# Designing a minibinder against Cmr5

The surface covered by this binder was a largely helical patch with leucines and a phenylalanine at its center, serines among them, and charged residues around the rim. It belonged to Cmr5, a type III-B CRISPR module-associated protein from Clostridium.

Target sequence, possibly a single domain: MNKREIEKQIPIAIDLIDEFMKIKKFLKKDDEDDEKKLKEIPKEYKGYISNFGASIIQSGLLSTVAFFEANDAKSKSDKQVLMELILRVIDTYNGKKLEWKKKSPFLHYILENNNKQTEEVVINAAIAVKLAMRVFKFTENSES

Starting minibinder, 71 residues: NMREEVIAQLNREIAFLEKLLQQKIAALKAVIARGDSEEDMKEIESLRDQIYFIIEALENLRETLKEYESQ

Computed backbone of the complex, before any changes:
Amino acid sequence: MNKREIEKQIPIAIDLIDEFMKIKKFLKKDDEDDEKKLKEIPKEYKGYISNFGASIIQSGLLSTVAFFEANDAKSKSDKQVLMELILRVIDTYNGKKLEWKKKSPFLHYILENNNKQTEEVVINAAIAVKLAMRVFKFTENSES
Amino acid sequence: NMREEVIAQLNREIAFLEKLLQQKIAALKAVIARGDSEEDMKEIESLRDQIYFIIEALENLRETLKEYESQ
């Protein structure tokens, strides 16, 4: 873990979270008219980002990304949104040329960059996202 | 080449997870038969979460394998 590398990615992550709010990436289709939820991150994302990091340690990078990008029978899932956010941080900070039109772009990135530096790149970006989320307000009683 | 390496990597991971899935299913059956203590119920819940993780990961890995095989 490189503290300076993570710190450089926090502003990038903040800007991307702000962009995701503006284009309603965090909202469910049924919630699009809720102006309060337009300005908040669903509280479930705190759990998801922590679980992502823990899962890499316990189960490995490849299985973790496959799980988080898995299609959950809905048009989108919060885990898939989190994966896109992290991958966009990686793309922006590291200047990667990623194929975003594929169904599992993060999984494709991992598979096509199978080297020991990739896990560190992913972990650093995930930590930056986790820290960046603290700048924003989380929903309370997200199921209300 | 990269495509062949990716396919080999996917096949290895899929085989590993398939074996792990069978091990977790067997463990779940054993805990259910063993008892209903608070520790047993927590272990059952943990095994269900692990099985769910493996099933979802396998589904995505298999779909991704098909994509690379069709290139």

Every structure and binding effect here came from modelling the complex and evaluating its interface, and none was measured.

The binder's first helix lay mainly against the target's Leu62 and Leu111, while its second ran from the target's Phe67 to His108. Each design added mutations to the parent sequence, meaning the best one so far, and was compared with it.

## 1. Y52H

The binder's Tyr52, in the second helix, rested against the target's Phe67. Changing it to histidine was predicted to strengthen binding, and Y52H entered the parent sequence. The smaller ring only grazed Phe67, so the contacts did not explain the gain.

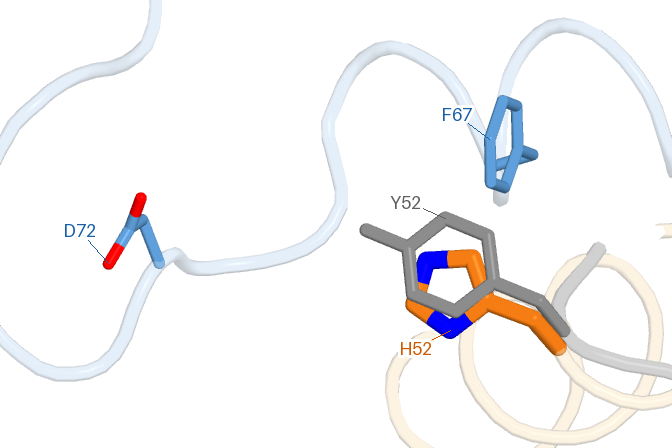
Y52H beside the target's Phe67 and Asp72, with the old side chain gray, the new one orange and target residues blue. In every panel, a dashed line is a polar contact in that particular model; the text goes by what most predictions agree on, which may be fewer bonds.

## 2. E13N and Y68F

In the first helix, Glu13 touched the target's Leu62 and hydrogen-bonded to its Ser63. In the second, Tyr68 lay against the target's His108 and Glu112, hydrogen-bonding to the latter. Together, the mutations were predicted to weaken binding sharply. No reliable binding arrangement emerged. Asparagine is shorter than glutamate and phenylalanine lacks a hydroxyl, so both bonds may have been lost.

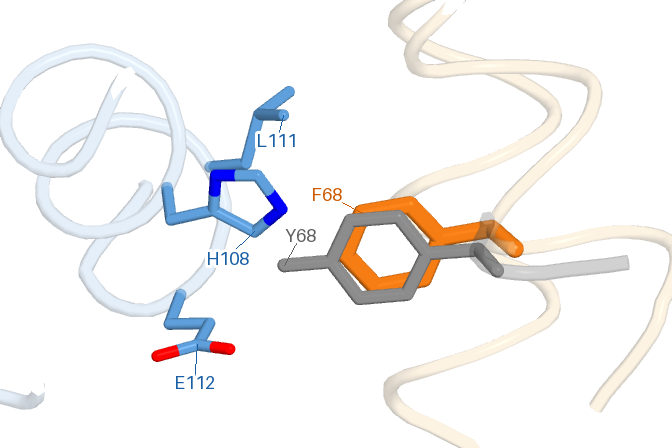
Y68F with the target's His108, Leu111 and Glu112.

## 3. E13L

This design changed only Glu13, the partner of the target's Leu62 and Ser63. Predicted binding weakened greatly. Leucine touched both residues but could not hydrogen-bond to the serine. The binder shifted, bringing its Leu17 onto the target's Phe67 and drawing its Phe53 off the target's Ser59. The glutamate's bond probably helped hold the helices in register.

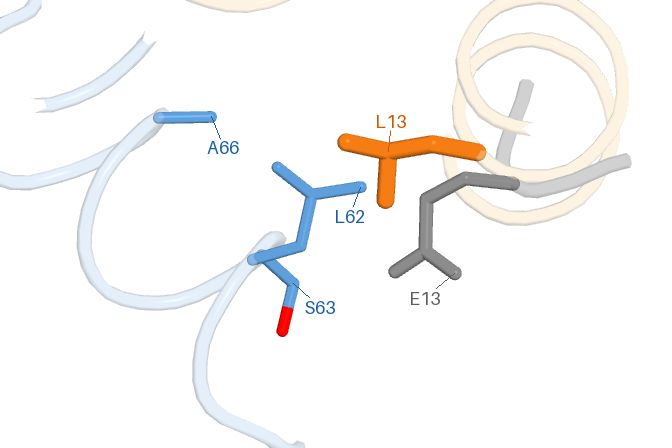
E13L with the target's Leu62, Ser63 and Ala66.

## 4. M2Y and F53M

Met2, near the binder's amino terminus, touched the target's Glu112, while Phe53 spanned the target's Ser59, Ser63, Thr64 and Phe67. The pair was predicted to weaken binding substantially. Tyr2 still reached Glu112, but Met53 kept only Phe67. A flexible chain may have covered that patch less well than a flat ring, although either mutation could have contributed.

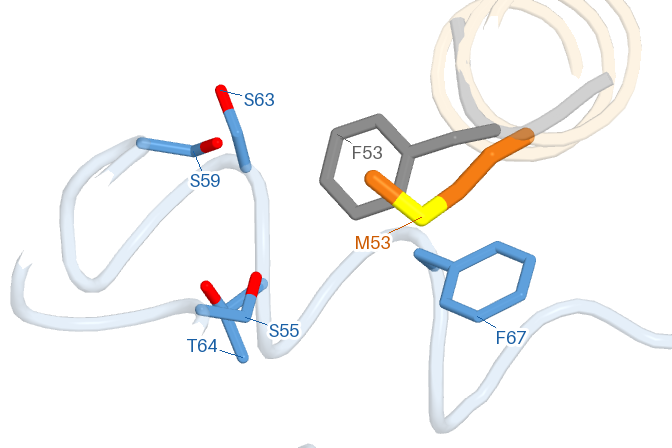
F53M with the target's Ser55, Ser59, Ser63, Thr64 and Phe67.

## 5. A33G and E56L

Ala33, in the first helix, had no lasting contact with the target, and Glu56, in the second, leaned on the target's Phe67. This design was predicted to strengthen binding greatly, and both mutations were carried forward. Gly33 stayed clear of the target, while Leu56 met its Phe67 and Asp72. Leucine plausibly suited the aromatic ring better and removed a negative charge near the aspartate, but it was never tested alone.

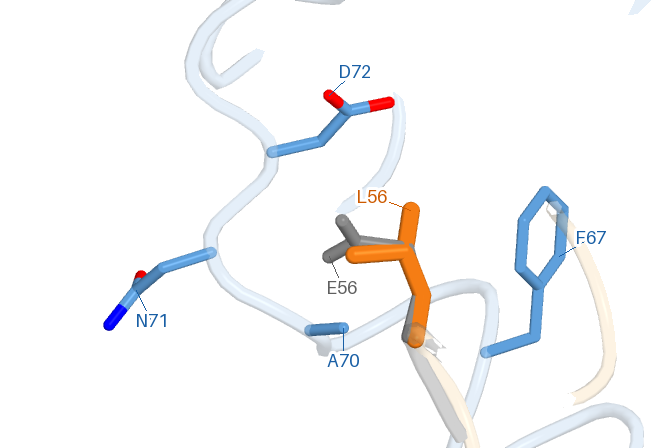
E56L with the target's Phe67, Ala70, Asn71 and Asp72.

## 6. L10E and L56R

Leu10, in the first helix, sat against the target's Leu111, and the newly acquired Leu56 against its Phe67 and Asp72. Making both charged was predicted to weaken binding severely. The model found no dependable placement for the binder, perhaps because burying charges against hydrophobic side chains is costly.

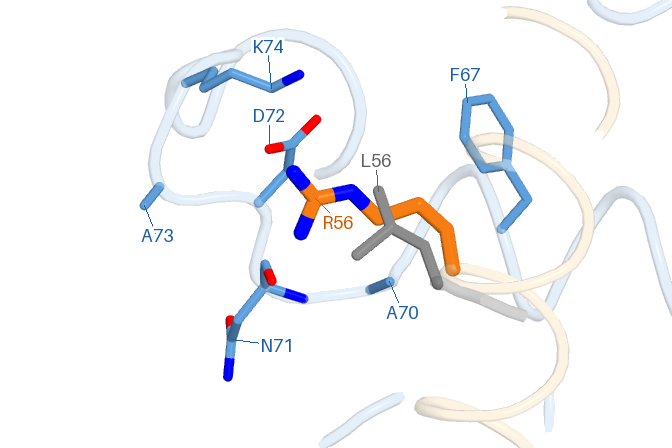
L56R, overlaid on the parent's pose, with the target's Phe67, Asp72 and neighboring residues.

## 7. V6L and E67H

The binder's Val6 touched the target's Leu111, and its Glu67 hydrogen-bonded to the target's His108. Much weaker binding was predicted for this pair. Leu6 reached the target's Leu111 and Glu112, while His67 touched His108 without bonding to it. The binder's Tyr68 took up a bond to that histidine instead. Losing the carboxylate or enlarging position 6 could each have been responsible.

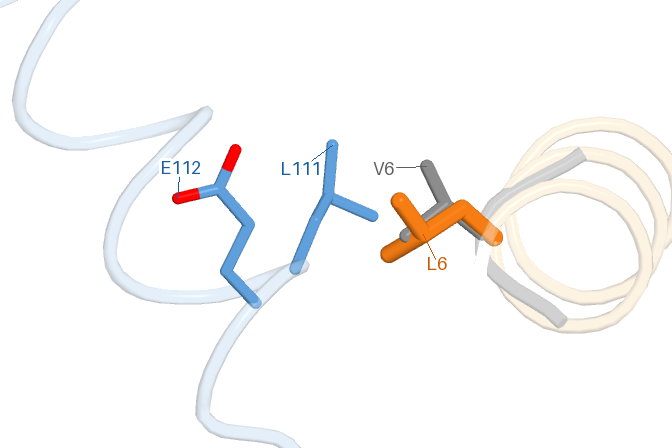
V6L with the target's Leu111 and Glu112.

## 8. F53L

Here leucine alone replaced Phe53, which covered the target's Ser59, Ser63, Thr64 and Phe67. The mutation was predicted to weaken binding markedly. Leu53 only brushed Phe67, and the binder's Leu56, Asn60 and Leu61 lost packing against the target's Phe67, Ala66 and Leu62, respectively. The ring apparently helped seat much of the second helix.

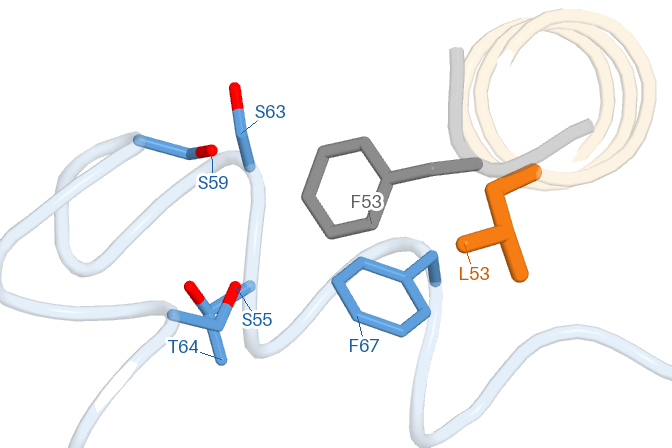
F53L with the target's Ser55, Ser59, Ser63, Thr64 and Phe67.

## 9. L61H and Y68N

Leu61 nestled among the target's Leu62, Ala66 and Leu107, while Tyr68 touched its His108 and bonded to its Glu112. Predicted binding became far weaker, and the complex could not be modelled with confidence. Histidine would bring polarity into a hydrophobic pocket, and asparagine probably lacked the tyrosine's reach.

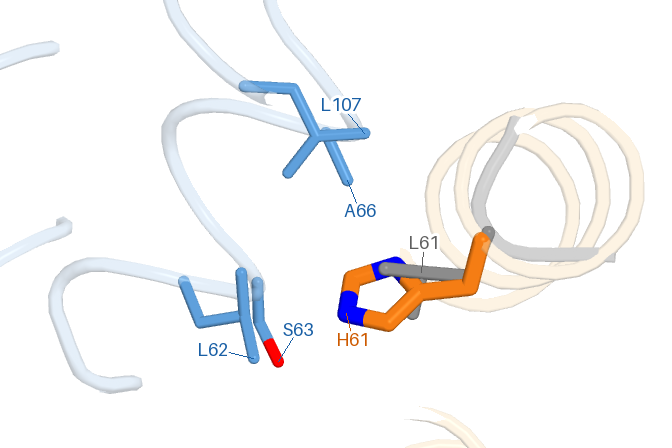
L61H, overlaid on the parent's pose, with the target's Leu62, Ser63, Ala66 and Leu107.

## 10. L10R

Arginine replaced Leu10, a neighbor of the target's Leu111. This single mutation was predicted to weaken binding drastically, leaving no trustworthy pose. Together with the earlier glutamate, it suggested that this hydrophobic spot disfavored charge of either sign.

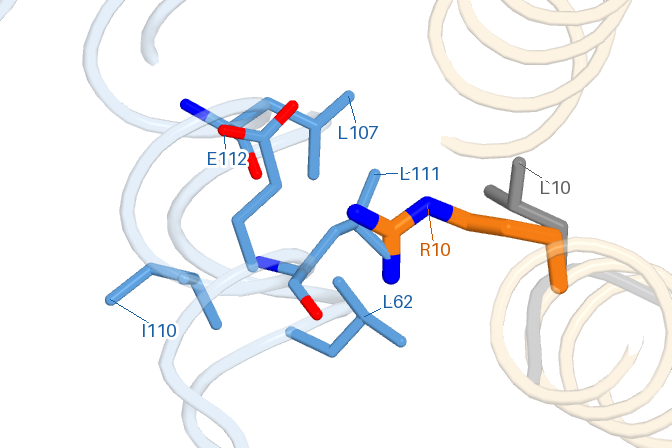
L10R, overlaid on the parent's pose, with the target's Leu62, Leu107 and Leu111 among the residues shown.

## 11. L10M and F53Y

Two conservative mutations altered Leu10, on the target's Leu111, and Phe53, on the patch from its Ser59 to Phe67. They were predicted to weaken binding considerably. Met10 retained Leu111. Tyr53 kept Phe67 and hydrogen-bonded to the target's Ser55 and Thr64 backbone, but no longer packed against its Ser59 or Ser63. The new bonds may have been a poor trade for close packing, though the methionine's share was unknown.

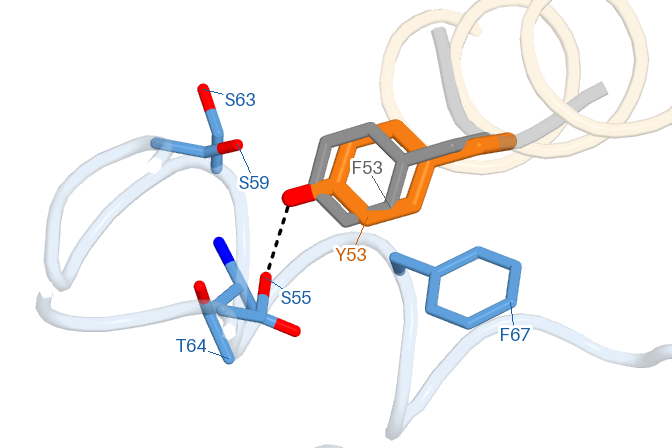
F53Y with the target's Ser55, Ser59, Ser63, Thr64 and Phe67.

## 12. E13L and A57T

Glu13 bonded to the target's Ser63 and touched its Leu62, while the small Ala57 faced its Phe67. The prediction was a large weakening of binding. Thr57 touched the target's Ala66 and Phe67, but Leu13 again made no bond, and the binder's Phe53 left the target's Ser59 and Ser63. E13L had been very costly alone, so threonine's own effect remained unclear.

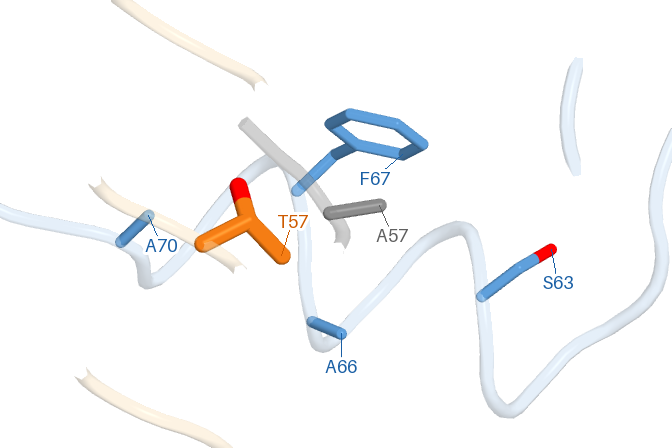
A57T with the target's Ser63, Ala66, Phe67 and Ala70.

## 13. E13Y and F53W

Larger aromatics replaced Glu13, bonded to the target's Ser63, and Phe53, which lay over that same serine and its neighbors. Binding was predicted to weaken steeply. Tyr13 touched only the target's Leu62, and Trp53 kept its Ser59, Ser63 and Phe67 but lost Thr64. The missing hydrogen bond fitted earlier results at position 13, and the bulkier indole may have added to the cost.

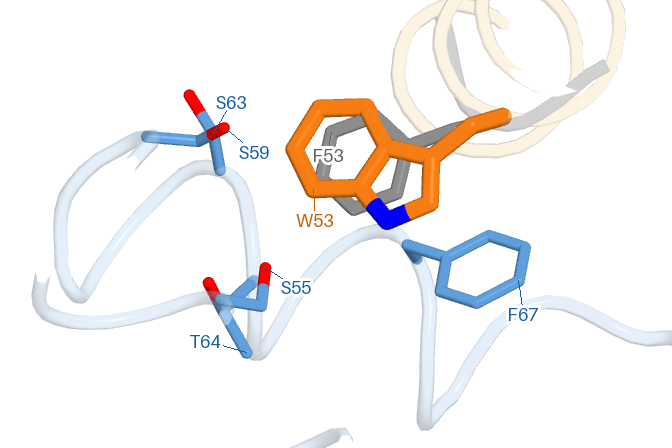
F53W with the target's Ser55, Ser59, Ser63, Thr64 and Phe67.

## 14. G33A and F53L

This design restored alanine at Gly33, away from the interface, and put leucine at Phe53, on the target's Ser59-to-Phe67 patch. It was predicted to weaken binding heavily. Ala33 made no persistent contact, Leu53 held only Phe67, and the binder's Leu61 lost the target's Leu62. The resemblance to F53L alone pointed to the missing ring.

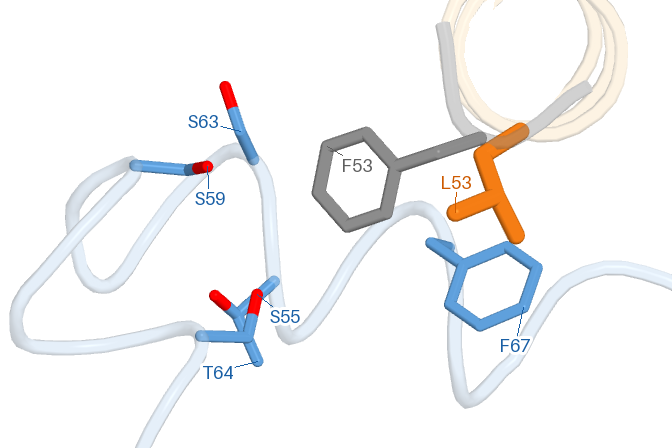
F53L with the target's Ser55, Ser59, Ser63, Thr64 and Phe67.

## 15. V6L and F53L

Val6, against the target's Leu111, and Phe53, against its Phe67 and nearby polar residues, both became leucine. A major weakening of binding was predicted, with no convincing docked structure. F53L could account for a large loss by itself, which left V6L hard to judge.

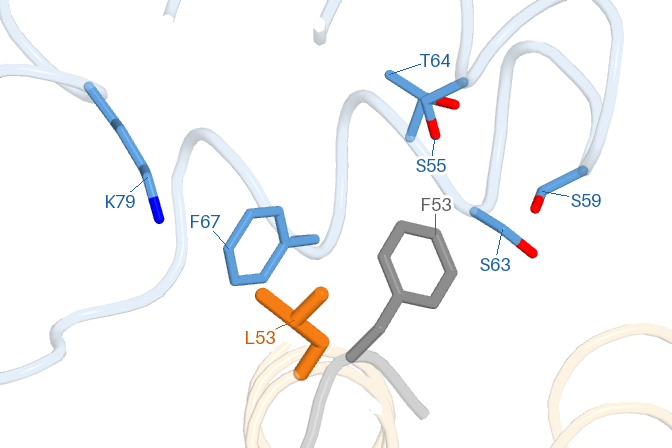
F53L with target residues including Ser59, Ser63, Thr64, Phe67 and Lys79.

## 16. I25K and E69K

Neither Ile25, in the binder's first helix, nor Glu69, in its second, made sustained contact with the target. Placing lysine at both was predicted to strengthen binding, and both joined the parent sequence. The lysines also stayed off the interface, although the binder's His52 gained contact with the target's Lys74. Any benefit was presumably indirect, perhaps through the acidic binder's reduced negative charge.

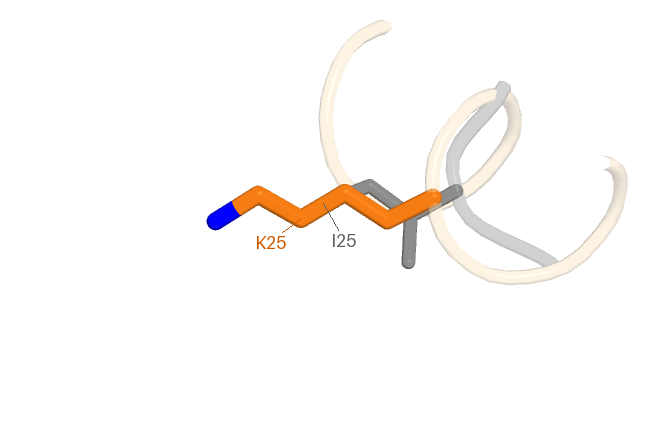
I25K, with no target residue near enough to be drawn.

## 17. M2Y and Y68T

The binder's Met2 and Tyr68 both met the target's Glu112, and Tyr68 also touched its His108. These mutations were predicted to weaken binding. Neither new side chain held a steady contact, and the binder's Glu67 lost its bond to His108. Threonine was probably too short to secure this edge, though the two effects could not be separated.

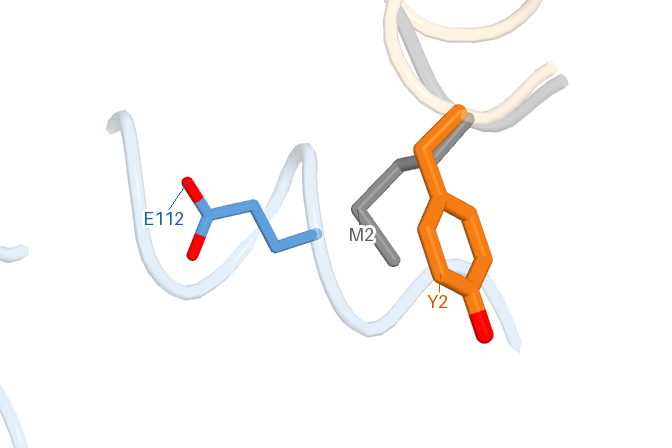
M2Y with the target's Glu112.

## 18. V6Y and T64K

Val6 lay on the target's Leu111, and the binder's Thr64 on its Leu107. Enlarging both was predicted to weaken binding profoundly, and the binder's position became uncertain. A bulky ring and a long charged chain may have crowded places where compact side chains had fitted.

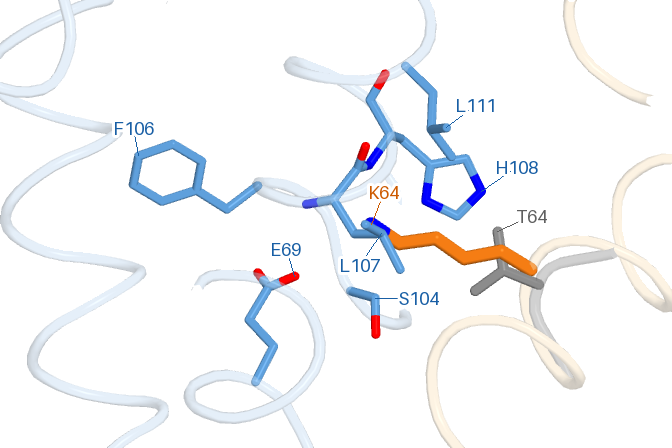
T64K, overlaid on the parent's pose, with target residues including Ser104, Leu107, His108 and Leu111.

## 19. E13L and F53M

Glu13 and Phe53 both engaged the target's Ser63, one by hydrogen bonding and the other by packing. With leucine and methionine in their places, predicted binding was far weaker. Leu13 touched the target's Leu62 and Ser63 without a bond, and Met53 scarcely reached its Phe67. The binder's His52 also lost its bond to the target's Asp72 and its contact with Lys74. Removing both anchors probably let the binder slide.

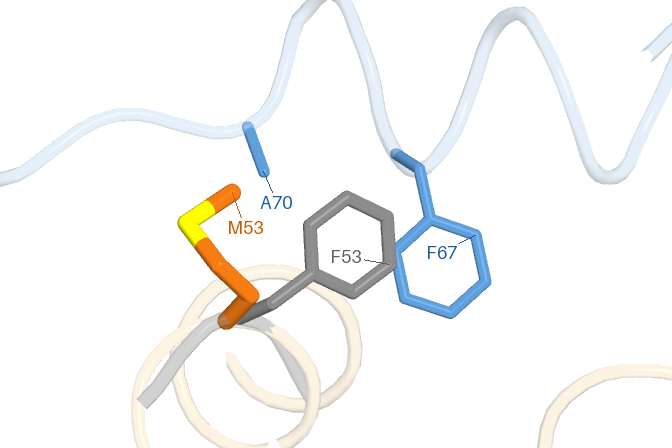
F53M, with the old binder overlaid on the new pose, beside the target's Phe67 and Ala70.

## What the predictions favored

Design 16 was the best overall, carrying I25K, A33G, Y52H, E56L and E69K. Its interface was modelled with confidence, and it was predicted to bind far more strongly than the starting design.

Final sequence: NMREEVIAQLNREIAFLEKLLQQKKAALKAVIGRGDSEEDMKEIESLRDQIHFIILALENLRETLKEYKSQ

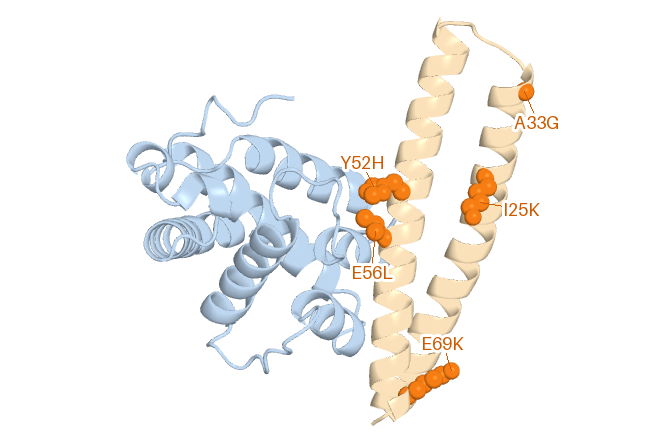
The final complex, with the target pale blue, the binder pale orange and side chains that differ from the start as orange spheres.

The predictions favored a closely fitted hydrophobic center on the binder: phenylalanine at 53 across the target's Ser59, Ser63, Thr64 and Phe67, and leucine at 10 against its Leu111. Leucine at 61 and compact residues at 6, 57 and 64 completed that center, though they were only changed in pairs. Near the target's Phe67 and Asp72, the favored binder had histidine at 52 and leucine at 56.

Polar partners mattered too, most clearly the binder's Glu13 for the target's Ser63. The best design also kept Glu67 and Tyr68 for the target's His108 and Glu112, along with the untested Asn60, bonded to the target's Ala66 backbone and Ser104, and Glu63, paired with its Lys103.

The predictions argued against placing charge on the target's leucines, giving up the binder's Glu13 hydrogen bond, or replacing its Phe53, even with another aromatic.